# Nanobody variants against a gammaproteobacterial sulfurtransferase

The target is a sulfurtransferase from Gammaproteobacteria, or possibly one domain of it. The site is a mostly helical surface with adjoining loop residues, and the binder is a 115-residue nanobody (VHH).

Target sequence: MLLPDHRRIAVDQDGFLLSLTDWNAEVAAAIARADSIELTSAHWEIITLVQDFYQQTGLSPATRALVKLVAQQAGPDKGKSIYLMKLFGGKPALSISRIAGLPRPANCF

Starting binder sequence: QLQLVESGGGLVQAGGSMRLSCAASRNIANWNVGWHRQAPGKQRELVAKIIMDWTKYADSVKGRFTISRDNTKNTVYLQMNSLKVEDTAVYYCAASESRIIPAYWGQGTQVTVSS

The two are predicted to dock like this:
Amino acid sequence: MLLPDHRRIAVDQDGFLLSLTDWNAEVAAAIARADSIELTSAHWEIITLVQDFYQQTGLSPATRALVKLVAQQAGPDKGKSIYLMKLFGGKPALSISRIAGLPRPANCF
Amino acid sequence: QLQLVESGGGLVQAGGSMRLSCAASRNIANWNVGWHRQAPGKQRELVAKIIMDWTKYADSVKGRFTISRDNTKNTVYLQMNSLKVEDTAVYYCAASESRIIPAYWGQGTQVTVSS
């Protein structure tokens, strides 16, 4: 994957980082742009919640856990699949984990 | 390696203002940077964080505290207004580039708000 400053970052076939220590905010933006997503404050709110969850638990949240986490930490209006899909597309748990530089959630393809 | 040095703490009367600084030993412009605090006998809590243009605040400080940064000085600030006795704590700056790399922490600066 090529960054705006022409550095190359290694990703797998699905766009997940091969080395998770390569992640930073510019890498996140580049991964999102590959899916036609422009990161906004609303996106960063969700990305940071999921990164904090991973740091505490070692897990990337699958869809049910993601919705519950967002509802608890950002409010029930945001902890809904439709809200997350508007931000991140049809597979929000997968896209969020990819953009946040995390491993794939369990039982996601 | 990254070193973080907090400054600007001290004694202030309730209702007053204070600005904390967190100086970094290298560029942290794209880093996740936060201020945390720990009052005696309490767990450390997040006060404010900034990544890119996004900021988040604890409910207890919304409208009173502002996190900002000056990338030309590799420095992150916490402007604290309308201070309350409950804001008394040791304030820590923490930064990380990646959630996999352990966060770097400063040594902390004491803020004491007297009534």

All structures and binding effects described here are computed; none has been measured. Each variant adds one substitution to the reference, meaning the best design so far. Numbering is sequential along each chain and follows no antibody scheme.

## Polar contacts from CDR1 and CDR2

N30R replaces a CDR1 asparagine that rests against target E26 and hydrogen-bonds to it. With N30R installed, the nanobody is predicted to be an inferior binder. The arginine cannot be placed reliably, so contacts do not explain the result, though a long side chain may fit poorly where a short amide already reaches the glutamate.

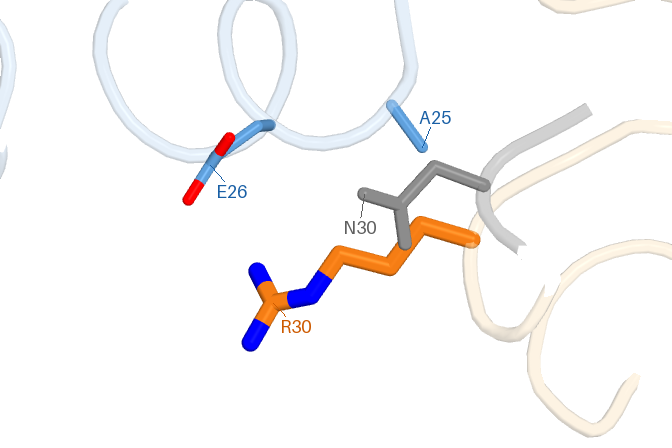
N30R beside target A25 and E26, with the old side chain in gray, the new one in orange and target residues in blue. Only one of the repeated predictions is pictured each time, with dashes for its possible hydrogen bonds; a bond that most other predictions lack is treated as absent in the text.

In CDR2, K49Y exchanges a lysine that forms a salt bridge with target D52. Per the computation, K49Y appears to compromise binding, and the starting design remains the reference. The tyrosine's position is uncertain, but a neutral ring cannot supply the charge that pairs with D52, which is the likely cost.

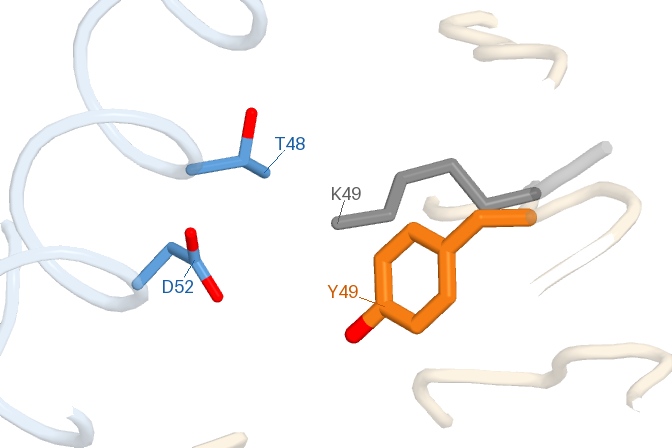
K49Y with target T48 and D52.

## CDR2 against the helix around target W44

Here W54Y is examined, at a binder tryptophan that lies across target S41, W44, E45 and T48. Predicted binding is enhanced by it, and this variant becomes the reference. The tyrosine sits against W44 and E45. Its smaller ring may fit the helix more comfortably while still offering an aromatic face, though the contacts alone do not account for the gain.

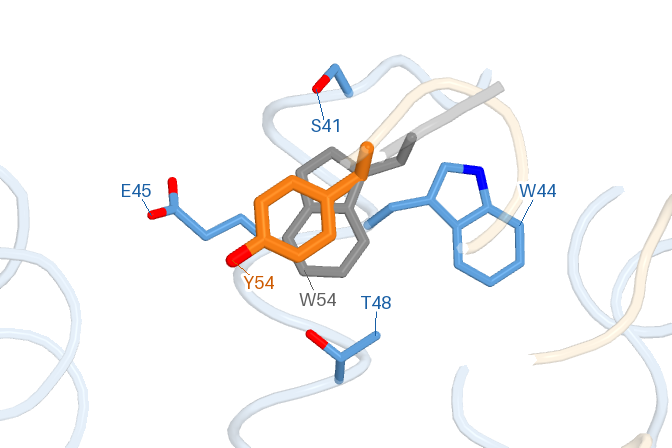
W54Y with target S41, W44, E45 and T48.

Y54H puts histidine in place of the tyrosine that meets target W44 and E45. Within the binder, this change greatly decreases the predicted affinity for the target. No dependable pose emerges for the histidine. Aromatic character alone seems insufficient, perhaps because the smaller, more polar imidazole offers too little nonpolar surface.

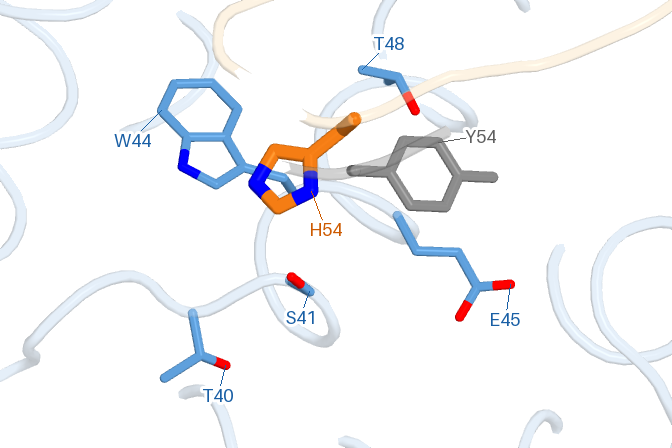
Y54H with target T40, S41, W44, E45 and T48.

Y54S trades the same tyrosine, with its ring against target W44 and E45, for serine. In the model, Y54S renders the binder far less sticky toward the target, so Y54 is carried forward. The serine's contacts are unresolved. Since serine keeps a hydroxyl but has no ring, the result suggests that this position depends on the ring's surface and reach.

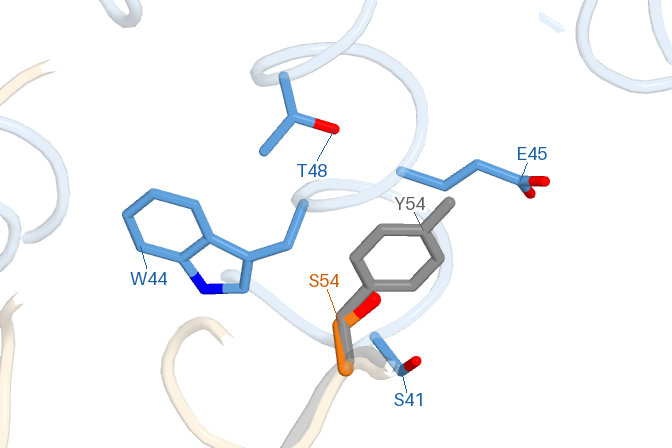
Y54S laid onto the earlier design's pose, with target S41, W44, E45 and T48.

## CDR3 at the patch around target L20

I100F changes a CDR3 isoleucine that touches target L20. By the model's reckoning, the I100F variant is a stronger binder than the reference and takes its place, carrying Y54 with it. The phenylalanine keeps the L20 contact and also reaches target W23, Q51 and L102, so the broader ring probably covers this largely hydrophobic patch more fully. Nearby, binder S98 gains a hydrogen bond to the W23 backbone, while binder R99 gives one up with target Q55.

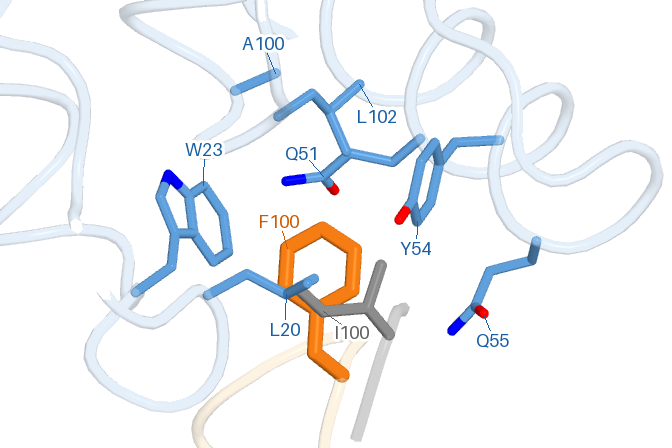
I100F with target residues including L20, W23, Q51 and L102.

F100S substitutes serine for the ring that spans target L20, W23, Q51 and L102. With F100S in place, the nanobody is expected to be a poorer binder. The serine only grazes target Q55. Binder S98 loses both its packing and its hydrogen bond with W23, and binder R99 loses a salt bridge to target D52, which suggests that the ring also helps position its neighbours in the loop.

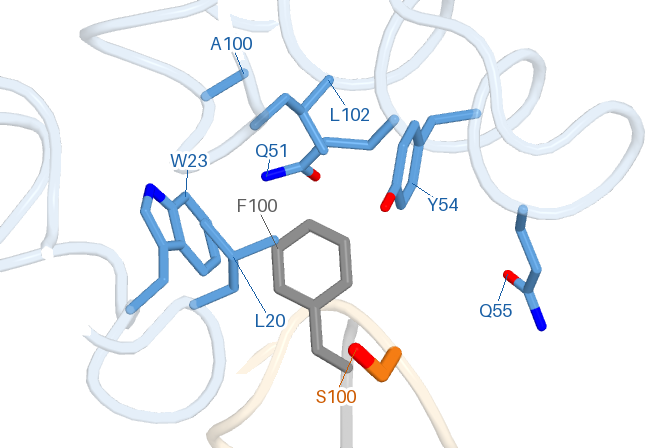
F100S with target residues including L20, W23, Q55 and L102.

F100N places an amide where the phenylalanine covers that same patch. According to the prediction, F100N appears to compromise binding severely, and F100 stays. The asparagine lies against target T21 instead. Binder S98 stops packing against target W23, and binder R99 loses its salt bridge to target D52 and its backbone hydrogen bond to target Q55. As with serine, a small polar group is probably a poor match for leucine and tryptophan side chains.

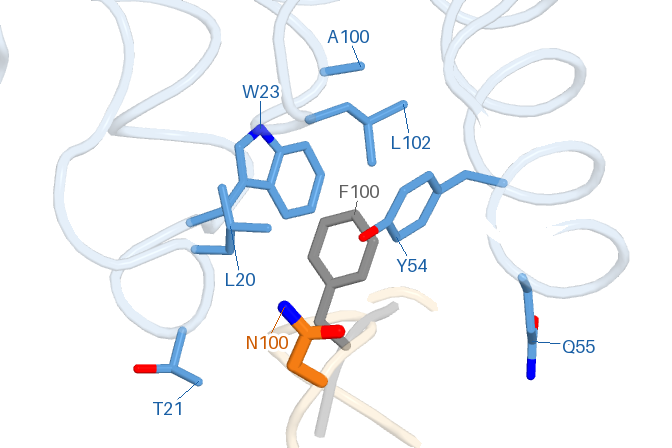
F100N with target residues including L20, T21, W23 and L102.

## CDR3 along target T21 to N24

Here the substitution is E97G, at a binder glutamate that leans on target N24 and hydrogen-bonds to it. Computed binding is diminished by it. Glycine makes only marginal contact with target W23 and N24. The cost could come from the missing side chain or from the extra backbone freedom that glycine gives CDR3.

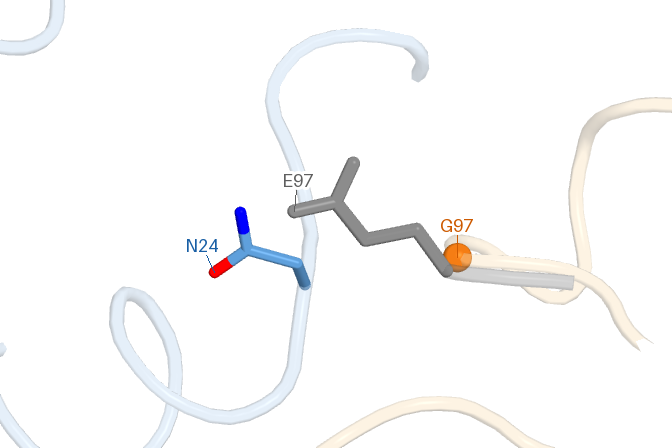
E97G with target N24.

I101S alters the binder isoleucine that rests on target T21. This change decreases the binder's modelled affinity for the target. The serine finds no lasting contact, probably because it lacks the nonpolar bulk to meet the threonine. Elsewhere, binder D53 and S98 settle against target S41 and N24 respectively, but binder K49 loses its salt bridge to target D52, which may add to the penalty.

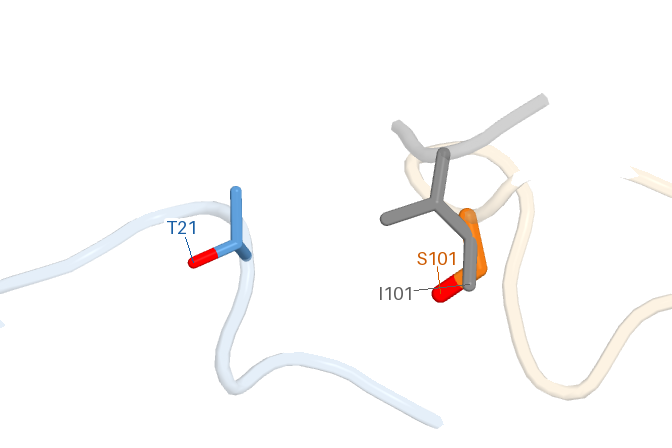
I101S with target T21.

E97P puts proline in place of the glutamate that packs and hydrogen-bonds with target N24. As modelled, E97P leaves the binder about as sticky toward the target as before, and the reference keeps E97. Like glycine, proline only brushes target W23 and N24, and here binder S98 also loses its hydrogen bond to the W23 backbone. The N24 hydrogen bond therefore looks dispensable in this setting, perhaps because proline compensates by stiffening the loop where glycine loosens it.

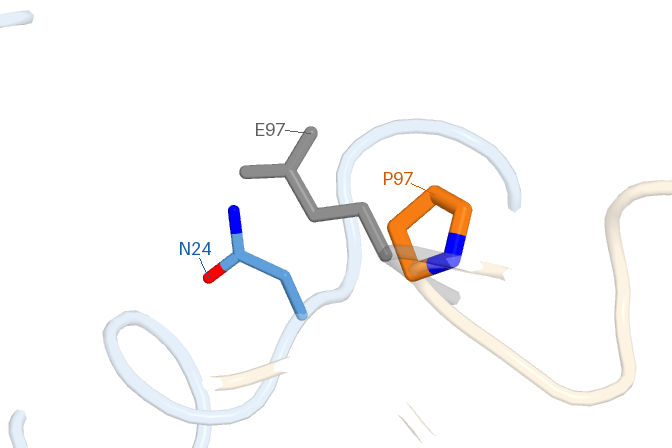
E97P with target N24.

## CDR2 and CDR3 along the helix from target S41 to Q55

R99Y replaces a binder arginine that lies against target Q51 and Q55, forms a salt bridge with D52, and hydrogen-bonds to Q55 through its own backbone. By the model's estimate, the R99Y variant is about as good a binder as the reference, which is unchanged. The tyrosine contacts target W23, Q51 and Q55 and hydrogen-bonds to the Q51 backbone, while binder F100 loses touch with Q51. The new interactions plausibly offset the missing salt bridge.

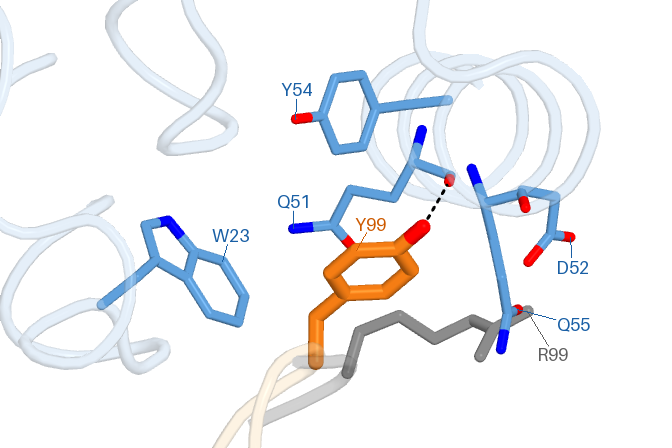
R99Y with target W23, Q51, D52, Y54 and Q55.

D53S changes a CDR2 aspartate that scarcely reaches target S41. With D53S installed, the nanobody is predicted to be a roughly equivalent binder, and D53 is retained. The serine packs against S41 and hydrogen-bonds to its backbone. That bond may bring little net benefit because it replaces bonds that both partners could make with water.

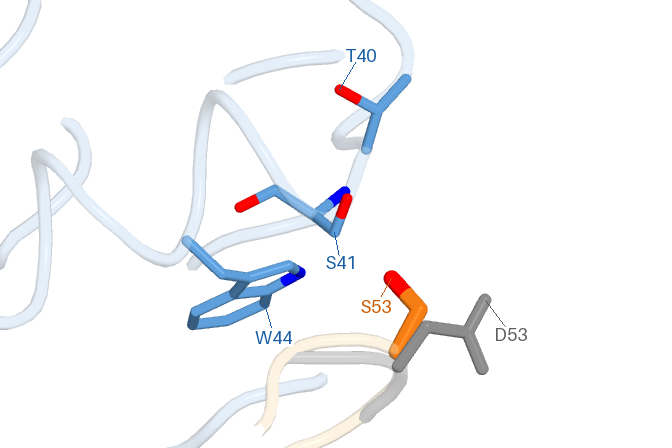
D53S with target T40, S41 and W44.

## CDR3 around target W23 and T21

S98Y introduces tyrosine at the binder serine that sits against target W23 and hydrogen-bonds to its backbone. Per the calculation, S98Y appears to weaken binding sharply. The tyrosine hydrogen-bonds to target R7 and contacts N24 instead of W23. Binder I51 picks up a contact with W23, but binder R99 loses its packing on target Q51 and its backbone hydrogen bond to Q55. The ring is probably too large for the serine's place and displaces the adjoining part of the loop.

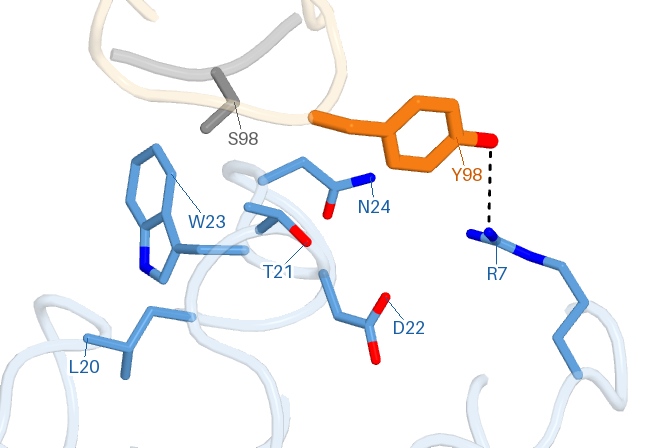
S98Y with target residues including R7, W23 and N24.

Here R99H is examined, at the arginine that engages target Q51, D52 and Q55. Predicted binding is essentially unaffected, so R99 remains. The histidine contacts target W23, Q51, G101 and L102, hydrogen-bonds to Q51 and keeps the backbone bond to Q55. Binder F100 gives up W23, Q51 and L102 and meets target Y54. Histidine thus covers the surface that the phenylalanine leaves, which may explain the even result.

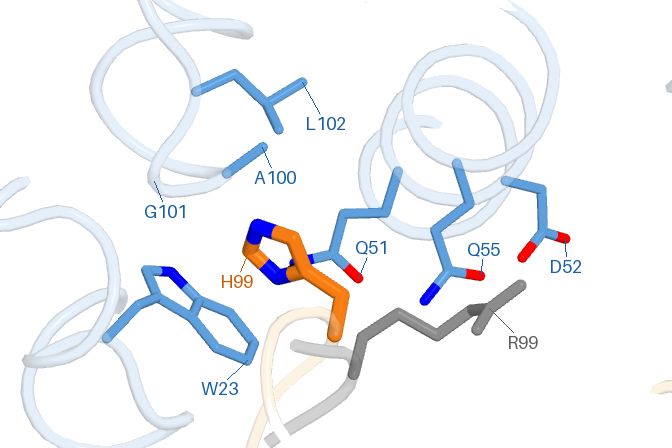
R99H with target residues including W23, Q51, Q55, G101 and L102.

I101V shortens the binder isoleucine on target T21 by one carbon. Within the binder, this change does not appreciably alter the expected affinity, and the reference keeps I101. Valine still rests on T21. Taken with the serine variant, this suggests that a branched nonpolar side chain matters more here than its exact length.

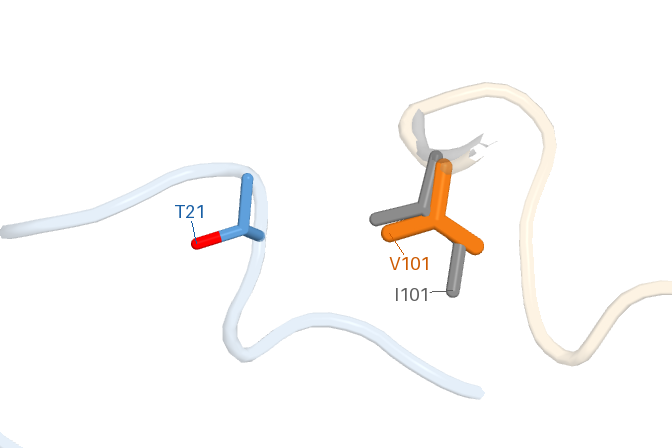
I101V with target T21.

## The whole interface

The best design overall carries W54Y and I100F. It is predicted to bind far better than the starting design, and its interface is modelled with moderate confidence.

Final binder sequence: QLQLVESGGGLVQAGGSMRLSCAASRNIANWNVGWHRQAPGKQRELVAKIIMDYTKYADSVKGRFTISRDNTKNTVYLQMNSLKVEDTAVYYCAASESRFIPAYWGQGTQVTVSS

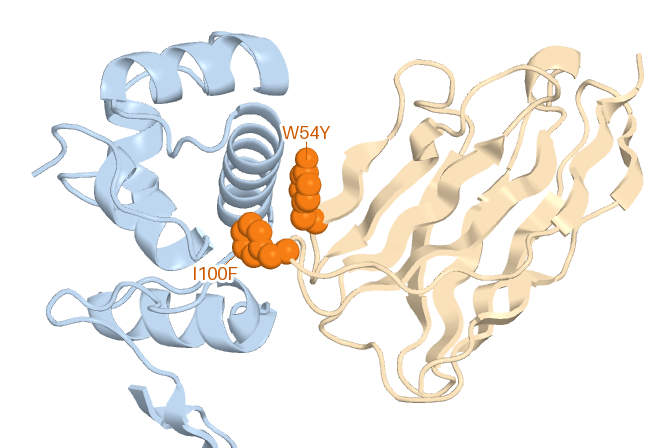
The whole final complex, with the target in pale blue, the binder in pale orange and the side chains from W54Y and I100F as orange spheres.

The predictions favor two aromatic anchors on the binder. Position 54 does best with tyrosine, which in the final complex lies along target S41, W44, E45 and T48; tryptophan is less favorable, and histidine and serine much less so. Position 100 does best with phenylalanine against target L20, W23, Q51 and L102. Binder I51 and M52 add nonpolar packing on target W44, although no variant tests them.

Around these anchors, the predictions favor keeping binder K49 paired with target D52, N30 beside target E26, a small serine at 98 against target W23, and isoleucine or valine at 101 on target T21. There is more latitude elsewhere on the binder: 99 accepts arginine, tyrosine or histidine, 97 accepts glutamate or proline, and 53 accepts aspartate or serine. The predictions disfavor small polar side chains at 54, 100 and 101, glycine at 97, arginine at 30, and tyrosine at 49 or, especially, at 98.